Editing an antibody Fv against a bacterial GNAT family N-acetyltransferase

The target is a bacterial GNAT family N-acetyltransferase, possibly a single domain of it: HHIIVNEIDEKIISSCVCVIIPNLTRNARSYAFIENVVTHADYRGMGYASECLNFAGEIAKKENCYKMMLLTGSKDESTLNFYKNAGYNCADKTAFIQWIK

The starting Fv, with heavy and light chains each numbered sequentially: VH: QVQLKESGPGILQPSQTLSLTCSFSGFSNSKEFGTISWIRQPSGKGLEWLAHILSPGSKYYNPSLKSRLKISKDTSNNQVFLKITSVDTADTATYYCVQLPIDYWGQGTSVTVSS VL: DIVLTQSPGSLAVSLGQRATISCRASESLSDDGNNFVHWYQQKPGQPPKLLIYRASKRASGIPDRFSGSGSRTDFTLTINPVEADDVATYYCQQRLNLPLTFGAGTKLEIK

In silico complex, binder last:
Amino acid sequence: HHIIVNEIDEKIISSCVCVIIPNLTRNARSYAFIENVVTHADYRGMGYASECLNFAGEIAKKENCYKMMLLTGSKDESTLNFYKNAGYNCADKTAFIQWIK
Amino acid sequence: QVQLKESGPGILQPSQTLSLTCSFSGFSNSKEFGTISWIRQPSGKGLEWLAHILSPGSKYYNPSLKSRLKISKDTSNNQVFLKITSVDTADTATYYCVQLPIDYWGQGTSVTVSS
Amino acid sequence: DIVLTQSPGSLAVSLGQRATISCRASESLSDDGNNFVHWYQQKPGQPPKLLIYRASKRASGIPDRFSGSGSRTDFTLTINPVEADDVATYYCQQRLNLPLTFGAGTKLEIK
Repeated sequence: HHIIVNEIDEKIISSCVCVIIPNLTRNARSYAFIENVVTHADYRGMGYASECLNFAGEIAKKENCYKMMLLTGSKDESTLNFYKNAGYNCADKTAFIQWIK
Repeated sequence: QVQLKESGPGILQPSQTLSLTCSFSGFSNSKEFGTISWIRQPSGKGLEWLAHILSPGSKYYNPSLKSRLKISKDTSNNQVFLKITSVDTADTATYYCVQLPIDYWGQGTSVTVSS
Repeated sequence: DIVLTQSPGSLAVSLGQRATISCRASESLSDDGNNFVHWYQQKPGQPPKLLIYRASKRASGIPDRFSGSGSRTDFTLTINPVEADDVATYYCQQRLNLPLTFGAGTKLEIK
């Protein structure tokens, strides 16, 4: 469980959470799940979120992960394109969500 | 007061490499300048974003010119550099460096690529 | 790339009247309660000057006769009342995603 932040002048301007999930098989590698990608409104459109994702990628490599994955609630093309440009695809898996009261 | 000043060659010939320097000052911590961007404007025309570099060092380029652009920084001398390879007359423009998010603009430097 | 379409390309407005400039985006520029459109003023021989950030917030030192509004894909810069010093070209810019893109500009003249 890694909390990744970018700071400028001691102010947090972007962040994400990288969760390393162990695999239970003898030869399986762990995988990473990315949560809570956030960028301060003044710093949007500059690549700071990508920088957080890149750092999460370095953590995942250090932990010998075979994949990184994330979910987004956004349907906006701009958000989907952001993650596609960061190297994530949305075709290889299907996600299902069940909300709990 | 944050100040940015561009410098460049003024005039080039086609196929040469355009080298631009953005000198900046007035930051309380020059290693935390935020974002330094390059934006150009051909005479009488609109604005085009070229590239920017973040304080931590990440670099981002306009995909339409990405193969020709290289951005770098030297924070010990408060400078950011942009190179544009293989210029042609379409690269004639005023070039601005811009600090974001506060939106401080330099005065711009004029570059003409003459045939 | 997010395309910004400004209209009109030019307009002439009498002193003291209202000027309205439109910027339409090819995708929504709204996210998390913010609208990622900036407005700039540019006079000949000068760099652009920030007027409005995130659609509706005035930059430091900008008089309240400049205002911005809009959401999602449709945004408006309003100058009311227009003064002689407002003769310039006005650009919208989106700050949602790279590459950063600008509208083609709107030239304001006094008639």

All structures and outcomes here are computed predictions, untested by experiment.

Heavy P56L, when compared with the starting design, produces equivalent predicted binding. The proline in CDR-H2 rests against target E51, and leucine keeps that contact while reaching target N6. Nearby packing grows, but the backbone of heavy G34 loses its hydrogen bond to target Y48, so the changes may offset each other. The starting design remains the current lead.

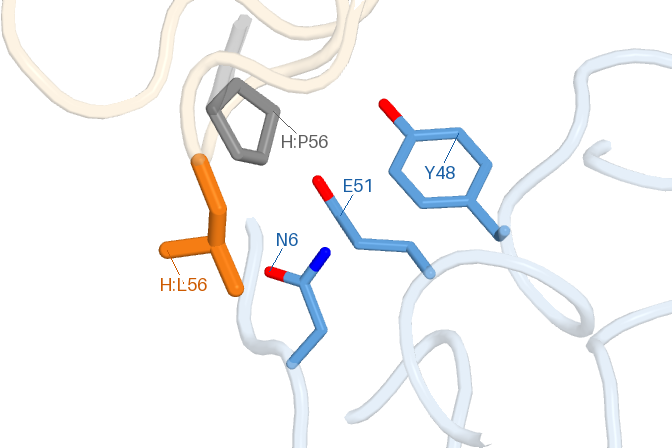
Heavy P56L is shown with target N6, Y48 and E51, with the old side chain gray, the new one orange and target residues blue. Throughout, dashed lines are the polar contacts of just the one model drawn; the text follows the consensus of the predictions, so the two can differ.

Against the current lead, the candidate with light F36Y and light L96K wins on predicted affinity. In CDR-L1, tyrosine lies against target A41 and R44 just as phenylalanine does. In CDR-L3, leucine's contact with target S78 gives way to a lysine that packs and forms a salt bridge with target D76, and there is also a backbone hydrogen bond to target R44. The new charge pair is a plausible source of the gain, although neither edit is tested alone. Both are carried forward.

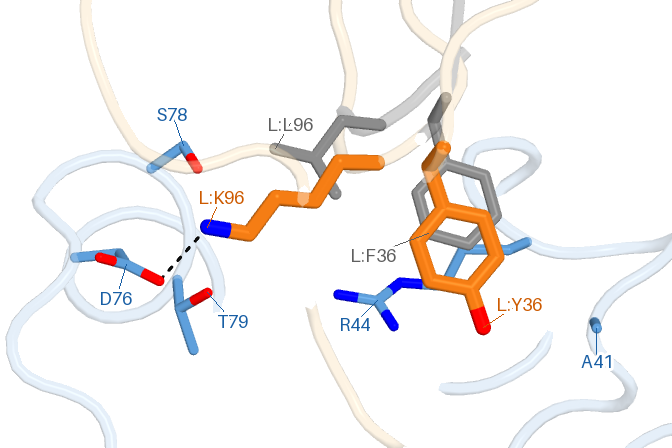
Light L96K and F36Y are shown with target A41, R44, D76, S78 and T79.

Carrying light R95Q, the binder forms a modelled interaction with the target that matches that of the current lead. This CDR-L3 arginine bonds to target G45, backbone to backbone. Glutamine instead hydrogen-bonds to the backbone of target D42 and R44 and touches target M46. One polar arrangement seems to substitute for another, suggesting that the positive charge is dispensable. The edit is not kept.

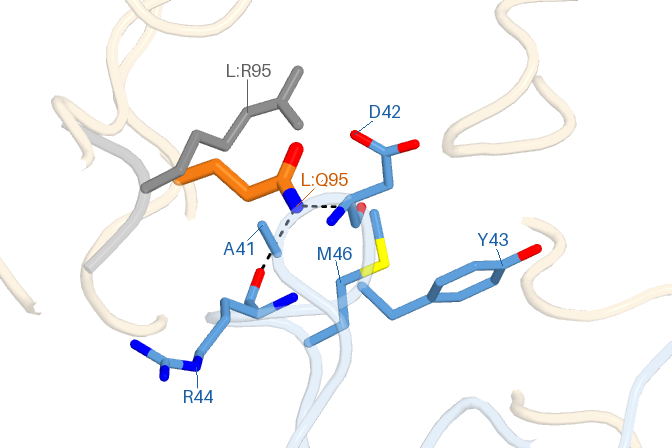
Light R95Q is shown with target A41, D42, Y43, R44 and M46.

Heavy S58N, when compared with the current lead, produces about the same computed binding. Serine and asparagine both hydrogen-bond to target E51 from CDR-H2, and asparagine's added packing there brings no clear benefit. Either small polar side chain appears adequate, and serine stays.

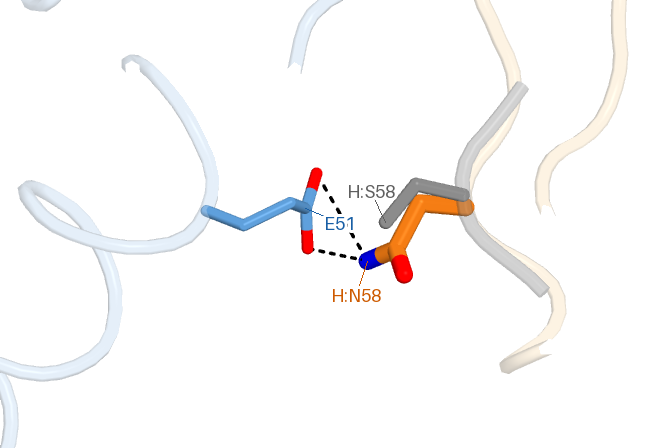
Heavy S58N is shown beside target E51.

Against the current lead, the candidate with heavy L54Q and light N34M loses heavily on predicted affinity. Heavy L54 in CDR-H2 sits against target M46, Y48 and E51, while light N34 in CDR-L1 only grazes target A41. The edited binder cannot be placed reliably, so its contacts are unknown. A polar amide may suit the methionine and aromatic ring poorly, but the effects of the two edits cannot be separated. Both are dropped.

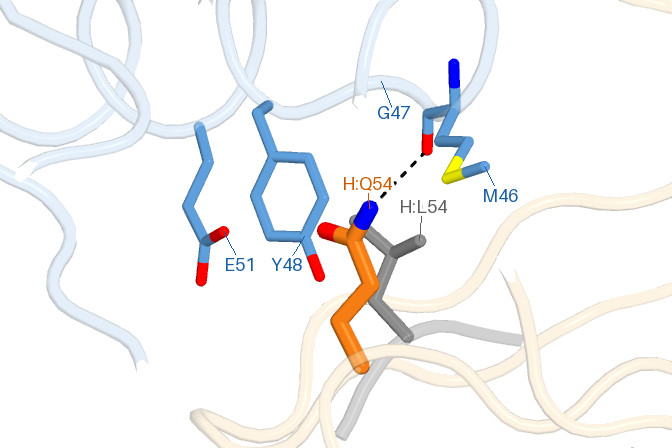
Heavy L54Q is shown with target M46, G47, Y48 and E51.

Carrying heavy G34L, the binder is expected to hold the target about as well as the current lead does. The CDR-H1 glycine's backbone hydrogen bond to target Y48 disappears, and leucine finds no lasting partner. Neighbouring heavy F33 now meets target I8 and Y48, which may compensate. Glycine is retained.

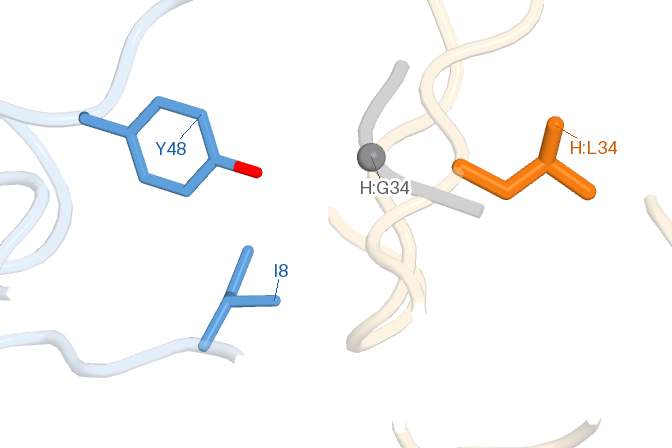
Heavy G34L is shown with target I8 and Y48.

Heavy L54F, when compared with the current lead, produces looser predicted binding. Phenylalanine keeps leucine's contacts with target M46, Y48 and E51 and adds target G47. However, heavy G34 loses its bond to target Y48, and heavy P101 in CDR-H3 trades target D42 for M46. The larger ring may disturb the surrounding fit, so touching more of the target need not help. Leucine stays.

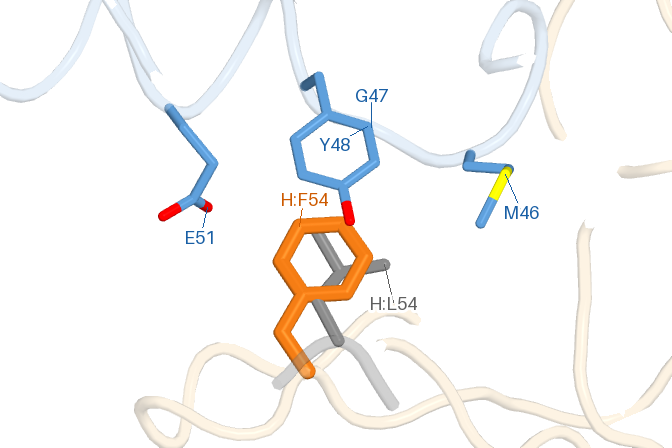
Heavy L54F is shown with target M46, G47, Y48 and E51.

Against the current lead, the light N34Y candidate loses on modelled affinity. Tyrosine turns a glancing contact with target A41 into real packing, while light K96 stops packing against target D76. The added bulk may shift the light chain, though the contacts do not clearly explain the loss. The edit is discarded.

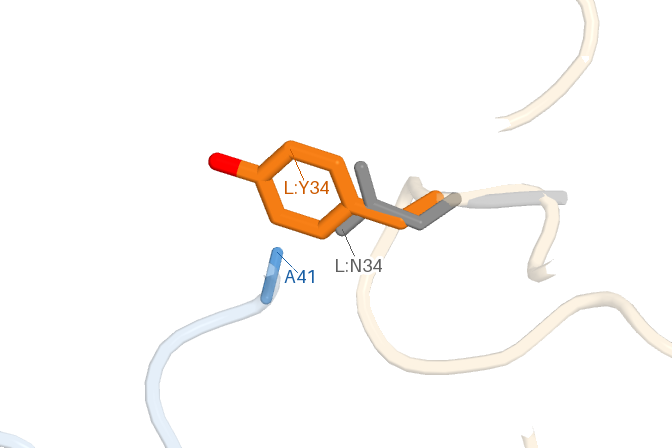
Light N34Y is shown beside target A41.

Carrying light Y36D and light L98N, the binder forms a predicted interaction that is weaker than that of the current lead. Aspartate gains a salt bridge to target R44 but gives up the ring's packing against target A41 and R44. In CDR-L3, leucine's contact with target G45 fades to a faint brush of asparagine along target G45 to G47. Hydrogen bonds from heavy H52 to target M46 and from light K96 to target R44 also go. The new charge pair apparently cannot repay these losses, and neither edit is kept.

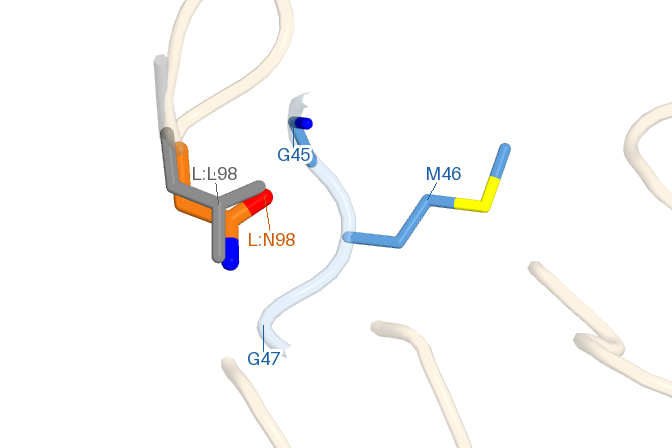
Light L98N is shown with target G45, M46 and G47.

Light R95E, when compared with the current lead, produces far looser computed binding. Arginine has its backbone bond to target G45, whereas glutamate yields no trustworthy complex to inspect. Since the similarly sized, neutral glutamine is tolerated, the likely problem is negative charge, perhaps through repulsion from target D42. Arginine stays.

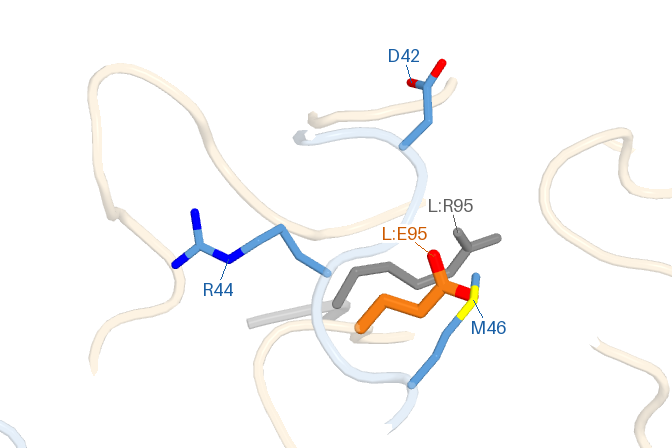
Light R95E is shown with target D42, R44 and M46.

Against the current lead, the candidate with heavy L100I and light K96Q loses on predicted affinity. In CDR-H3, isoleucine touches target M46 as leucine does. Glutamine exchanges lysine's salt bridge to target D76 for hydrogen bonds to target R44 and S78, and light R72 pairs with that aspartate instead. This fits a preference for lysine at light 96, but the different branching of isoleucine could also cost something. Both edits are dropped.

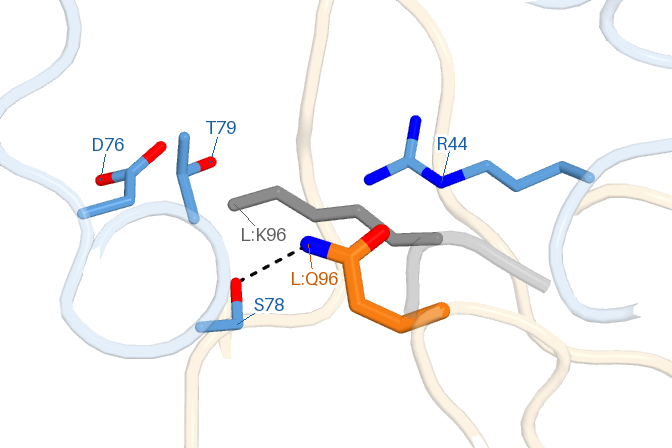
Light K96Q is shown with target R44, D76, S78 and T79.

Carrying light Y36D and light R54L, the binder forms a weaker modelled interaction than the current lead does. The CDR-L2 arginine lies against target A41 and forms a salt bridge with target D42, and leucine hardly reaches either. Aspartate again loses the tyrosine's packing, this time without a salt bridge to target R44. Both edits thin the contact with the same stretch of loop, so either could be responsible. The current lead is unchanged.

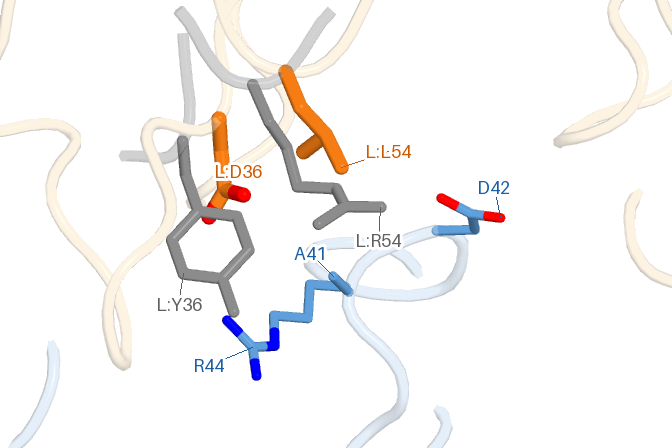
Light Y36D and R54L are shown with target A41, D42 and R44.

Heavy S58V with light R95W, when compared with the current lead, produces much looser predicted binding. No dependable bound structure emerges. Valine cannot make serine's side-chain hydrogen bond to target E51, and tryptophan may be too bulky where the light chain backbone meets target G45. Either explanation is only an inference, and the pair is set aside.

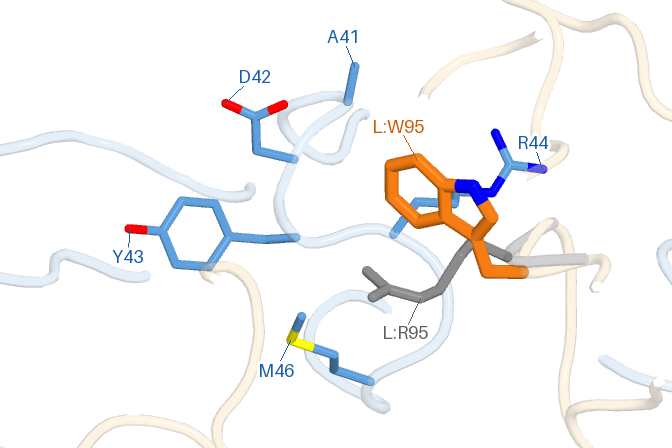
Light R95W is shown with target A41, D42, Y43, R44 and M46.

Against the current lead, the heavy P56S candidate wins on computed affinity. In that lead the proline has no persistent target contact, whereas serine hydrogen-bonds to target E51. Heavy S58 now packs there too, heavy H52 moves its hydrogen bond from the backbone of target M46 to that of G45, and heavy G34 loses its bond to target Y48. As leucine at heavy 56 only tied earlier, a small donor facing the carboxylate is the likely advantage. The edit is carried forward.

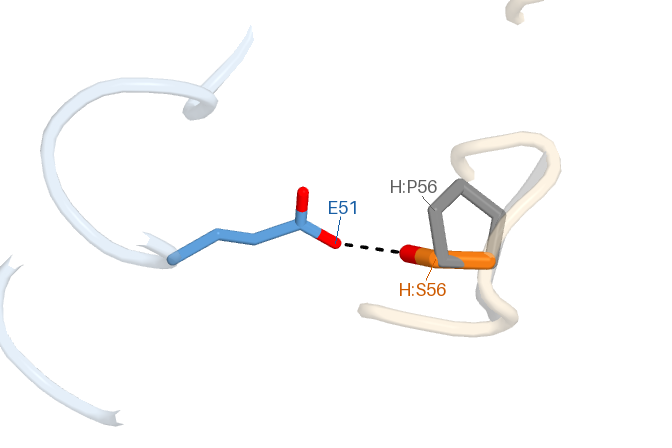
Heavy P56S is shown beside target E51.

Carrying light D31N, the binder forms an interaction that is predicted to be weaker than that of the current lead. The CDR-L1 aspartate packs against target R44 and forms a salt bridge with it, while asparagine makes only marginal contact. The two side chains are nearly the same size, which points to charge as the useful feature. Aspartate stays.

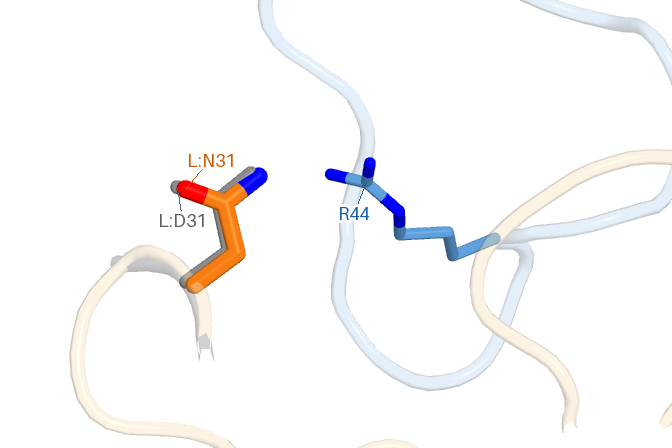
Light D31N is shown beside target R44.

Light Y53P, when compared with the current lead, produces tighter predicted binding. This framework tyrosine only skims target D42, and proline makes no consistent target contact, so the contacts do not explain the gain. An effect on the backbone next to light R54 is possible but speculative. The edit is kept.

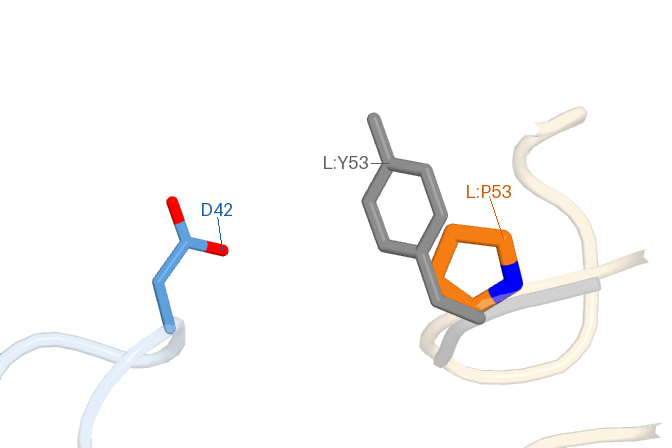
Light Y53P is shown with target D42.

The best design overall carries heavy P56S with light F36Y, Y53P and L96K: VH: QVQLKESGPGILQPSQTLSLTCSFSGFSNSKEFGTISWIRQPSGKGLEWLAHILSSGSKYYNPSLKSRLKISKDTSNNQVFLKITSVDTADTATYYCVQLPIDYWGQGTSVTVSS VL: DIVLTQSPGSLAVSLGQRATISCRASESLSDDGNNYVHWYQQKPGQPPKLLIPRASKRASGIPDRFSGSGSRTDFTLTINPVEADDVATYYCQQRKNLPLTFGAGTKLEIK

It is predicted to bind far better than the starting design, with moderate confidence in the modelled interface.

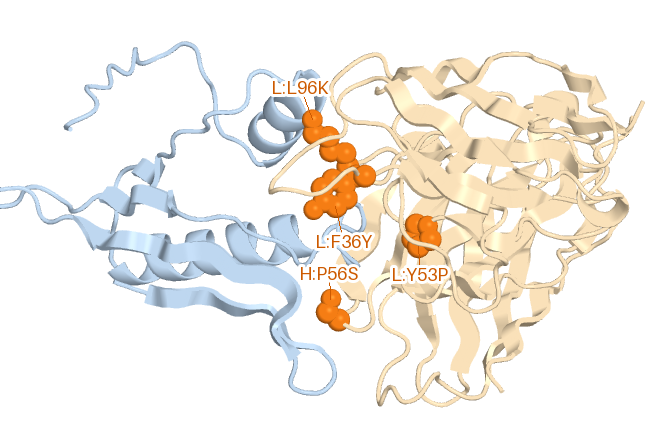
The whole final complex is shown with the target pale blue, the binder pale orange and side chains that differ from the start as orange spheres.

The predictions favor a binder that closely covers the target loop from A41 to G47 and the adjoining Y48. Heavy T35, H52, L54 and L100 gather around target M46, light L98 and L100 meet target G45, heavy Y60 covers target G47, and heavy P101 rests on target D42 and Y43. Several of these are never edited, so their importance is inferred from structure alone. Leucine is preferred to phenylalanine at heavy 54, and an aromatic ring at light 36 appears to suit target A41 and R44.

Around this core, the predictions favor complementary polar groups: aspartate at light 31 for target R44, arginine at light 54 for target D42, lysine at light 96 for target D76, and small hydrogen-bond donors at heavy 56 and 58 for target E51. Single edits support the choices at light 31 and heavy 56, along with the unexplained benefit of proline at light 53. The evidence at light 36, 54 and 96 comes only from paired edits.

The predictions disfavor negative charge at light 95, where arginine or glutamine serves, as well as aromatic bulk at heavy 54 or light 34 and removal of the charge at light 31. More tentatively, they favor keeping the packing side chains at heavy 54, light 36 and light 98 over exchanging them for amides or acids.